# Reading a minibinder interface on a YubB ferredoxin-like protein

A loop phenylalanine is the landmark of this site on the target, a YubB ferredoxin-like domain-containing protein. An 80-residue minibinder gathers several side chains around it. Every structure and binding outcome here is computed, and none comes from measurement.

Target sequence: MGYTTEFTGAVTVEPPLNTHEISYLRRFVGTRRMDRELGPYYCGTGHMGQDEEPDIRDYDKAGFGQPGLWCKWEPTDDGSRIRWNQAEKFYNSEEWMAYLIRTFLMPGAALAAELASRVEGHYYAPEFAHFTFDHVVNGAIDADGEEVDDLWQLVVTDNEVTTRDMGPGPIYVDEP

Starting binder: GPPIESLMTPWERRLAAEYRARAQNPALAASSLANLFKSVLRRAARGETGGESASPERERRQNRDRTPADQDRDEDRRRQ

The two are predicted to dock like this:
Amino acid sequence: MGYTTEFTGAVTVEPPLNTHEISYLRRFVGTRRMDRELGPYYCGTGHMGQDEEPDIRDYDKAGFGQPGLWCKWEPTDDGSRIRWNQAEKFYNSEEWMAYLIRTFLMPGAALAAELASRVEGHYYAPEFAHFTFDHVVNGAIDADGEEVDDLWQLVVTDNEVTTRDMGPGPIYVDEP
Amino acid sequence: GPPIESLMTPWERRLAAEYRARAQNPALAASSLANLFKSVLRRAARGETGGESASPERERRQNRDRTPADQDRDEDRRRQ
Repeated sequence: MGYTTEFTGAVTVEPPLNTHEISYLRRFVGTRRMDRELGPYYCGTGHMGQDEEPDIRDYDKAGFGQPGLWCKWEPTDDGSRIRWNQAEKFYNSEEWMAYLIRTFLMPGAALAAELASRVEGHYYAPEFAHFTFDHVVNGAIDADGEEVDDLWQLVVTDNEVTTRDMGPGPIYVDEP
Repeated sequence: GPPIESLMTPWERRLAAEYRARAQNPALAASSLANLFKSVLRRAARGETGGESASPERERRQNRDRTPADQDRDEDRRRQ
């Protein structure tokens, strides 16, 4: 019936996200990522973007470049961090963090290049005019899966996402 | 050195294939691929393993229980 990993903590975003970036990314996270003729940035209509619309090619296939149907990393209100939105069954969380950084945040992000040479028929949100593409993401988020020994960290180092296994390992670390 | 594809995760290889399929916008495809390859090479230069698919055990756990229905249309249920 699915698998939930609990995430604790946040990664930092410097400089912080501006209000336009926060607004769009919260809408992006709040809506289902479906394969659409309007492209990967359109957030749909209706409940969580799921209303039937003629541009939907496949409800169960993620949009172009997207790791899955639901991104569950959301910005904090002040734009200084990104954290889990507390929604269960967050799959491909590593790939989603990399996607957000590579697409929306870092210098040379895919969206920045796409805005300079737009794909015909794709939707581009009004907020994109105010995206700065100058952010650097750093930090670690603790991950605790349902099964015993499923402990790890999602680590971001200067926009590069990796993981670190933290399961019970060969040592019991009592750090004073 | 090794081919770039051997340094990429399965998701990164899929992403590269999708960028290549943008034949109607070659400049965008080339720019997107270049940025992806730069990121992969930077990670490799740091000696880091790819992070997109967790350890084999973690991937197996997610795949064992994962179905399209588990990512279904109302799957934004938040824990309280």

Each variant is compared with the parent sequence, the best design so far. Edits always name binder residues.

## The phenylalanine loop and surrounding contacts

Our model suggests that Arg22Val, Arg58Leu and Asp65Ser together hinder recognition of the target. In the parent, Arg22 lies against target Phe64 and pairs with Glu114, Arg58 pairs with target Glu94 and Asp165, and Asp65 touches target Gly2. The variant cannot be placed reliably, but valine and leucine cannot form those salt bridges.

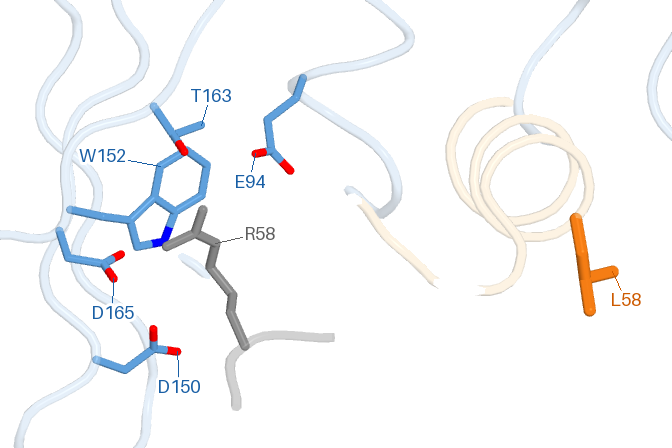
Arg58Leu overlaid on the parent's pose near target Glu94, Trp152 and Asp165, with the old side chain gray, the new orange and target residues blue. The close-ups each come from a single predicted structure, whose polar contacts are dashed; the text follows the consensus of the predictions, so the two can differ.

The binder bearing Glu12Tyr and Asn25Ser is predicted to underperform the parent sequence. Tyrosine removes the charge that pairs with target Arg102, and the shorter serine may miss asparagine's hydrogen bonds to target Ser117. With no dependable pose, both explanations are tentative.

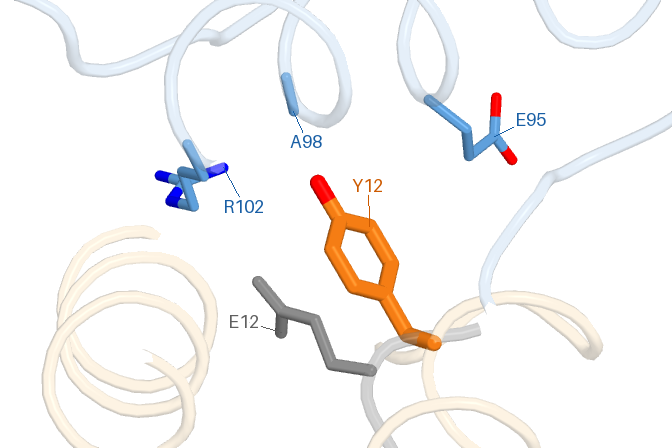
Glu12Tyr near target Glu95, Ala98 and Arg102.

Predicted affinity after Ser31Val, Ser32Leu and Glu75Gln stands far above the parent's. The two serines in helix 2 offer little contact, whereas valine rests on target Ala113 and leucine on target Phe64 and Ala110. In helix 4, Gln75 gives up a salt bridge to target Lys89, escapes the like charge of target Glu88, and meets target Met48 and Trp70. Nonpolar burial and reduced repulsion may both contribute. All three edits carry forward.

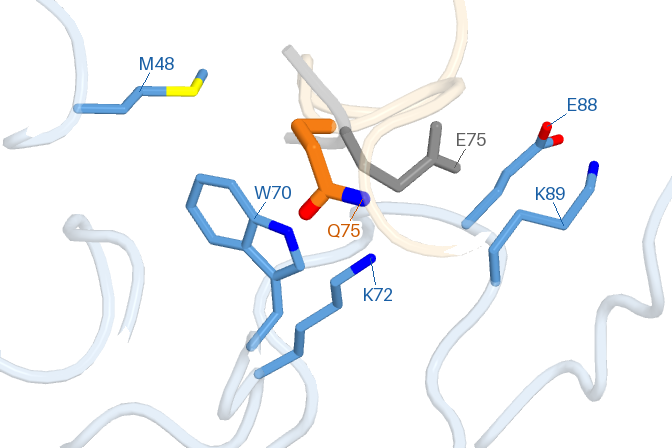
Glu75Gln among target Met48, Trp70, Glu88 and Lys89.

Our model suggests that Trp11Asp, Glu18Arg and Arg66Ala severely hinder recognition. In the parent's first helix, Trp11 contacts target Pro67 and Glu95, while Glu18 touches target Phe64 and hydrogen-bonds to the Gly65 backbone. Binder loop residue Arg66 engages target Tyr91 and Asn92. No reliable pose shows which of these contacts survive.

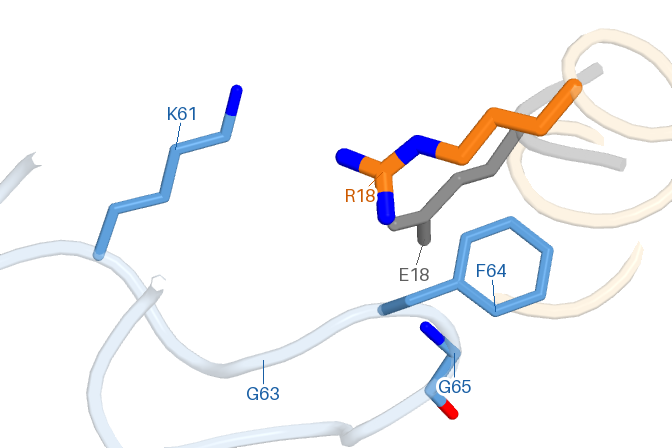
Glu18Arg overlaid on the parent's pose near target Lys61, Phe64 and Gly65.

The binder bearing Gln24Pro, Arg42Gln and Arg64Gln is predicted to outperform the parent sequence. Proline keeps contact with target Val119, adds target Phe64, and may stiffen the loop after helix 1. The glutamines surrender salt bridges to target Glu160 and Glu147, respectively, while the binder's tail gains hydrogen bonds. No single edit can take the credit, and all three carry forward.

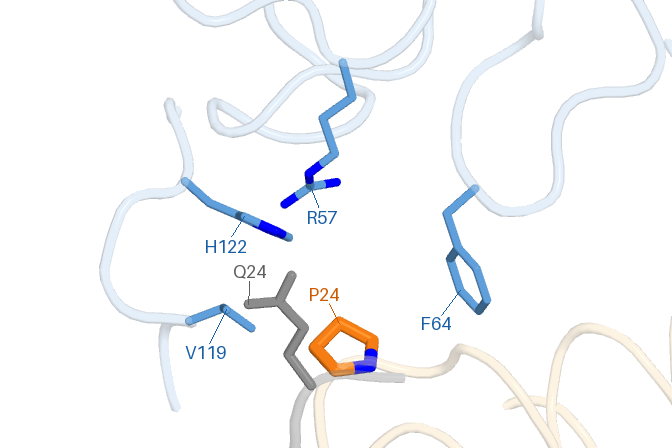
Gln24Pro beside target Phe64, Val119 and His122.

## Helix 3, the acidic patch and the tail

Predicted affinity after Arg66Ala and Asp76Arg stands level with the parent's. Alanine still touches target Tyr91, so that contact apparently needs no long side chain. Position 76 in helix 4 loses its hydrogen bond to target His47, perhaps offset by a new one from binder Gln71 to the target Leu69 backbone. The parent is retained, as with any tie.

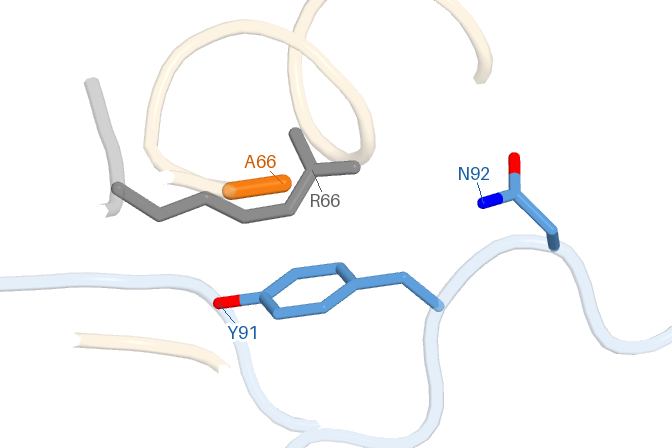
Arg66Ala beside target Tyr91 and Asn92.

Our model suggests that Glu12Gln, Arg46Gln and Gln62Arg leave recognition about the same. Gln12 removes a like charge now near target Glu160, while Gln46 forfeits a salt bridge to target Asp158. Arg62 in helix 3 pairs with target Asp150 and lies against target Trp152, but binder Arg58 leaves that same ring. The gains and losses plausibly cancel.

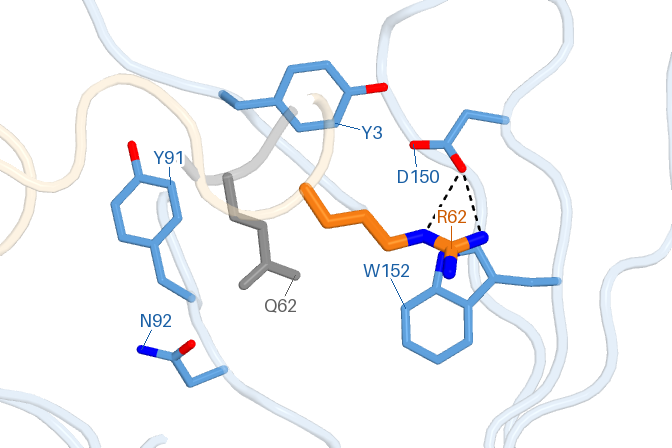
Gln62Arg near target Tyr91, Asp150 and Trp152.

The binder bearing Gln62Trp, Asp76Tyr and Arg77Tyr is predicted to perform like the parent sequence. Tryptophan covers target Met1, Gly2 and Tyr3 in a shifted pose. The tyrosines make little contact, however, and hydrogen bonds to target His47 and Glu88 disappear, possibly offsetting the new packing.

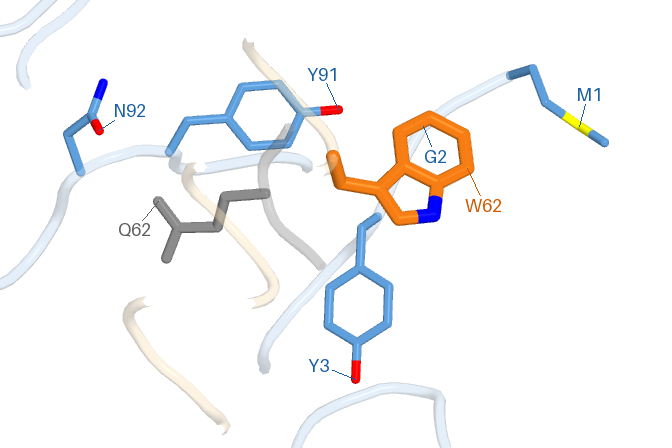
Gln62Trp near target Met1, Gly2 and Tyr3.

Computed affinity after Arg58Gln and Gln64Arg stands level with the parent's. Gln58 keeps the hydrogen bond to target Thr163 but loses target Trp152 and Asp165. As the pose shifts, binder Arg64 pairs with target Glu147 and Asp150, and binder Arg61 releases Glu147. Charge pairing seems mostly redistributed.

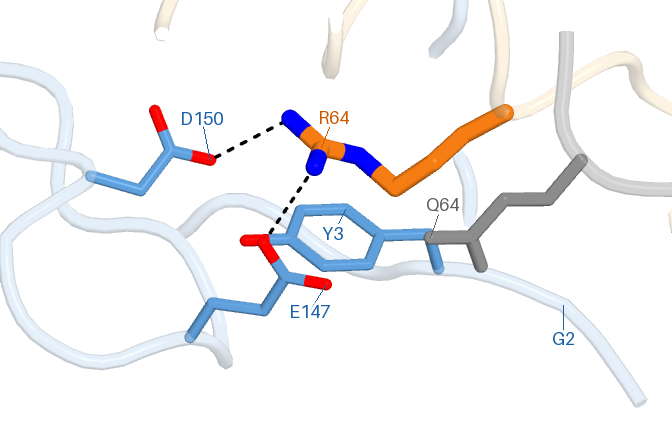
Gln64Arg near target Tyr3, Glu147 and Asp150.

## The first two helices and their connecting loop

Our model suggests that Trp11Asp with Arg66Ala does not appreciably affect recognition. Aspartate still touches target Glu95 despite their shared charge, and alanine keeps target Tyr91. This casts suspicion on Glu18Arg in the earlier variant containing both edits, although the parent has since changed.

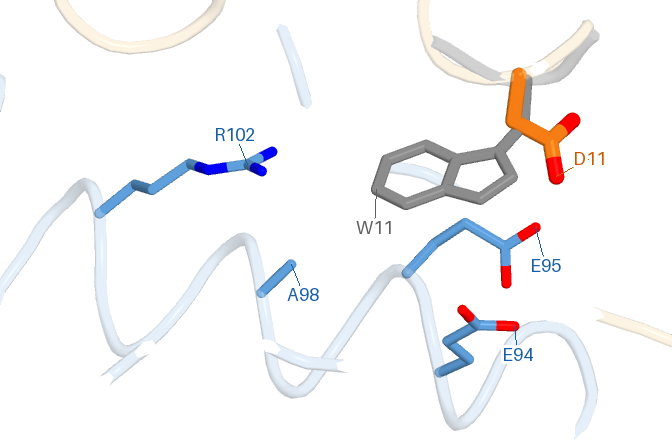
Trp11Asp near target Glu94, Glu95 and Arg102.

The binder bearing Pro24Trp, Arg78Phe and Arg79Tyr is predicted to underperform the parent sequence. Tryptophan keeps proline's partners and adds target Pro40 and His122. In the tail, though, Phe78 loses hold of target Asn85, Gln86 and Ala87, and Tyr79 trades contacts that include a salt bridge to target Glu6 for packing against target His47. These losses, or a looser loop, may outweigh the added contact.

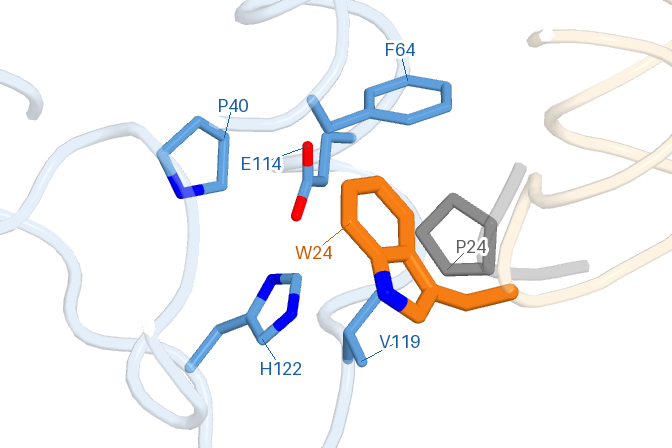
Pro24Trp among target Pro40, Phe64, Val119 and His122.

Modelled affinity after Val31Ala, Leu32Met and Arg66Ala stands level with the parent's. Ala31 only grazes target Ala113, but Met32 reaches target Phe64 and Ala110, and Ala66 stays against target Tyr91. Methionine appears able to fill leucine's nonpolar role.

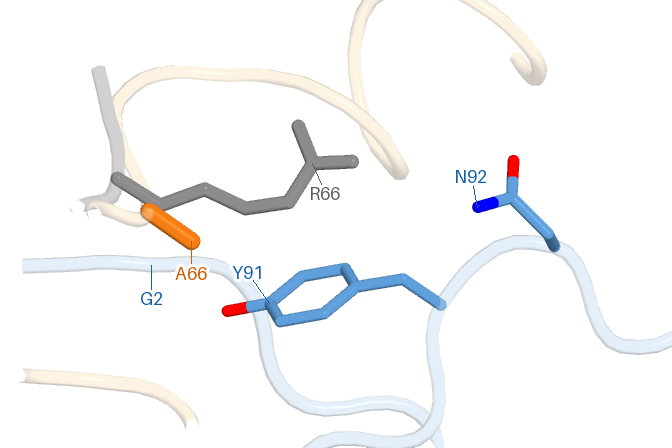
Arg66Ala near target Gly2, Tyr91 and Asn92.

Our model suggests that Asn35Tyr, Gln64Arg and Arg66Ala hinder recognition. Tyr35 preserves contact with target Met106 and the hydrogen bond to the target Gly108 backbone, but nearby binder Ser39 loses its bond to target Arg102. Binder Arg64 forms no salt bridge this time, and Ala66 keeps target Tyr91. The bulky ring may disturb helix 2, though the contacts do not settle the cause.

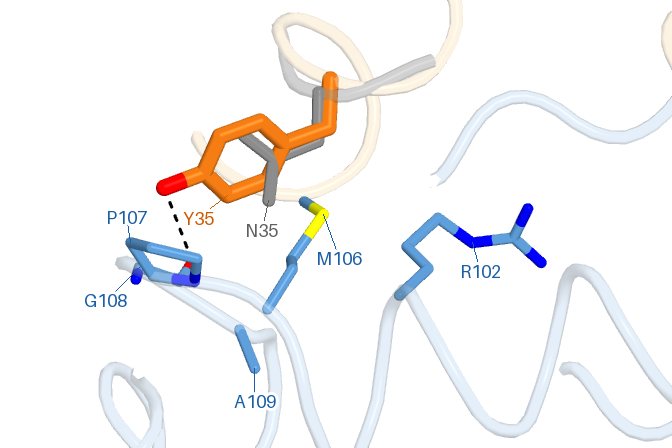
Asn35Tyr near target Arg102, Met106 and Gly108.

## Around target Trp70 and Tyr91

The binder bearing Pro68Arg and Gln75Asp is predicted to perform like the parent sequence. The pose shifts and both helix 4 positions disengage, 68 from target Asp60 and Leu69, and 75 from target Met48 and Trp70. The contacts do not explain why this costs so little.

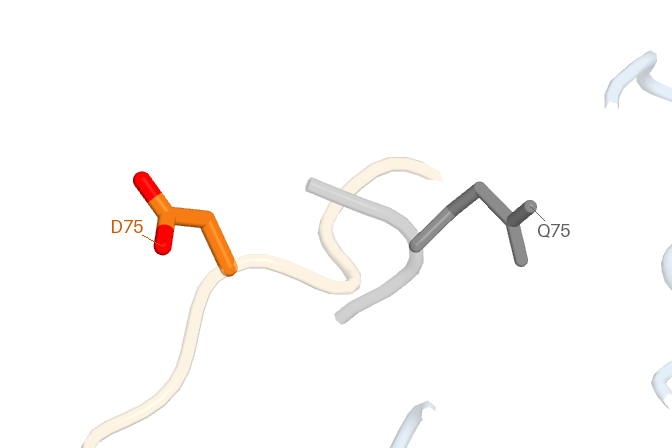
Gln75Asp, with the parent overlaid on the variant's pose and no target residue close enough to draw.

Predicted affinity after Leu15Phe, Arg46Phe and Arg66Met stands below the parent's. Position 15 in helix 1 moves from target Gly65 to Pro67 and Glu95, and Met66 touches target Tyr91 and Asn92. Phe46 in helix 2 loses the salt bridge to target Asp158 and finds no steady partner. Either phenylalanine could plausibly account for the decline.

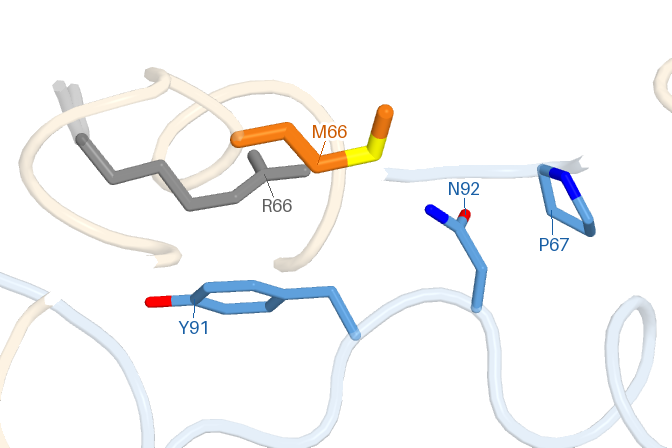
Arg66Met near target Pro67, Tyr91 and Asn92, with the parent overlaid on the variant's pose.

Our model suggests that Glu59Lys with Arg66Ala enhances recognition. Glu59 in helix 3 has no stable partner, whereas lysine forms salt bridges with target Glu94 and Glu95. Alanine again keeps target Tyr91. The charge reversal is the likelier cause, since no earlier variant containing Arg66Ala improves on its parent, but neither edit is tested alone. Both are kept.

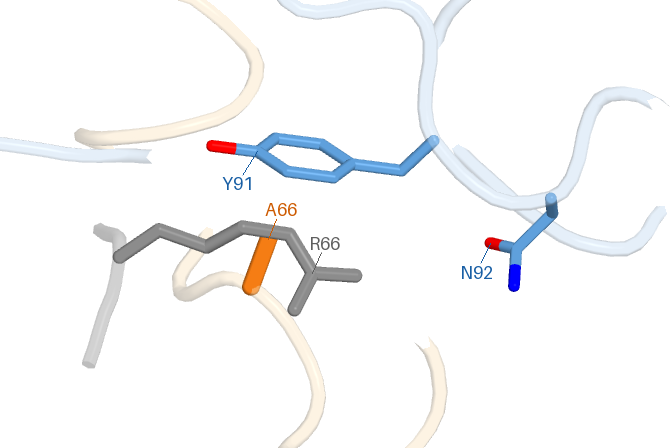
Arg66Ala alongside target Tyr91 and Asn92.

## The whole interface

The best design combines Gln24Pro, Ser31Val, Ser32Leu, Arg42Gln, Glu59Lys, Arg64Gln, Arg66Ala and Glu75Gln. Its predicted binding ranks far above that of the start, and its interface is modelled with confidence.

Final binder: GPPIESLMTPWERRLAAEYRARAPNPALAAVLLANLFKSVLQRAARGETGGESASPERKRRQNQDATPADQDRDQDRRRQ

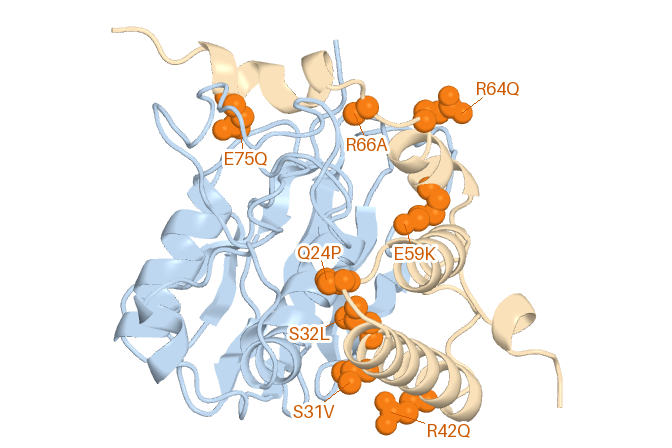
The final complex, with the target pale blue, the binder pale orange and side chains that differ from the start as orange spheres.

The predictions favor a binder that surrounds target Phe64 with Glu18, Tyr19, Arg22 and leucine or methionine at 32, supported by proline at 24 and a small nonpolar residue at 31. Compact polar side chains at binder positions 35 and 39 supply hydrogen bonds. On helix 3, they favor positive charge facing target acids, with Lys59 toward Glu94 and Glu95, and Arg61 toward Glu147 and Asp150. Alanine suffices at binder position 66, and glutamine suits 75, although its contacts appear dispensable.

Because the edits come in groups, the cautions are inferences. The predictions lean against reversing the charge at binder position 18, adding bulk at 35, and replacing salt-bridging residues at 46, 58 or 79 with nonpolar or aromatic side chains.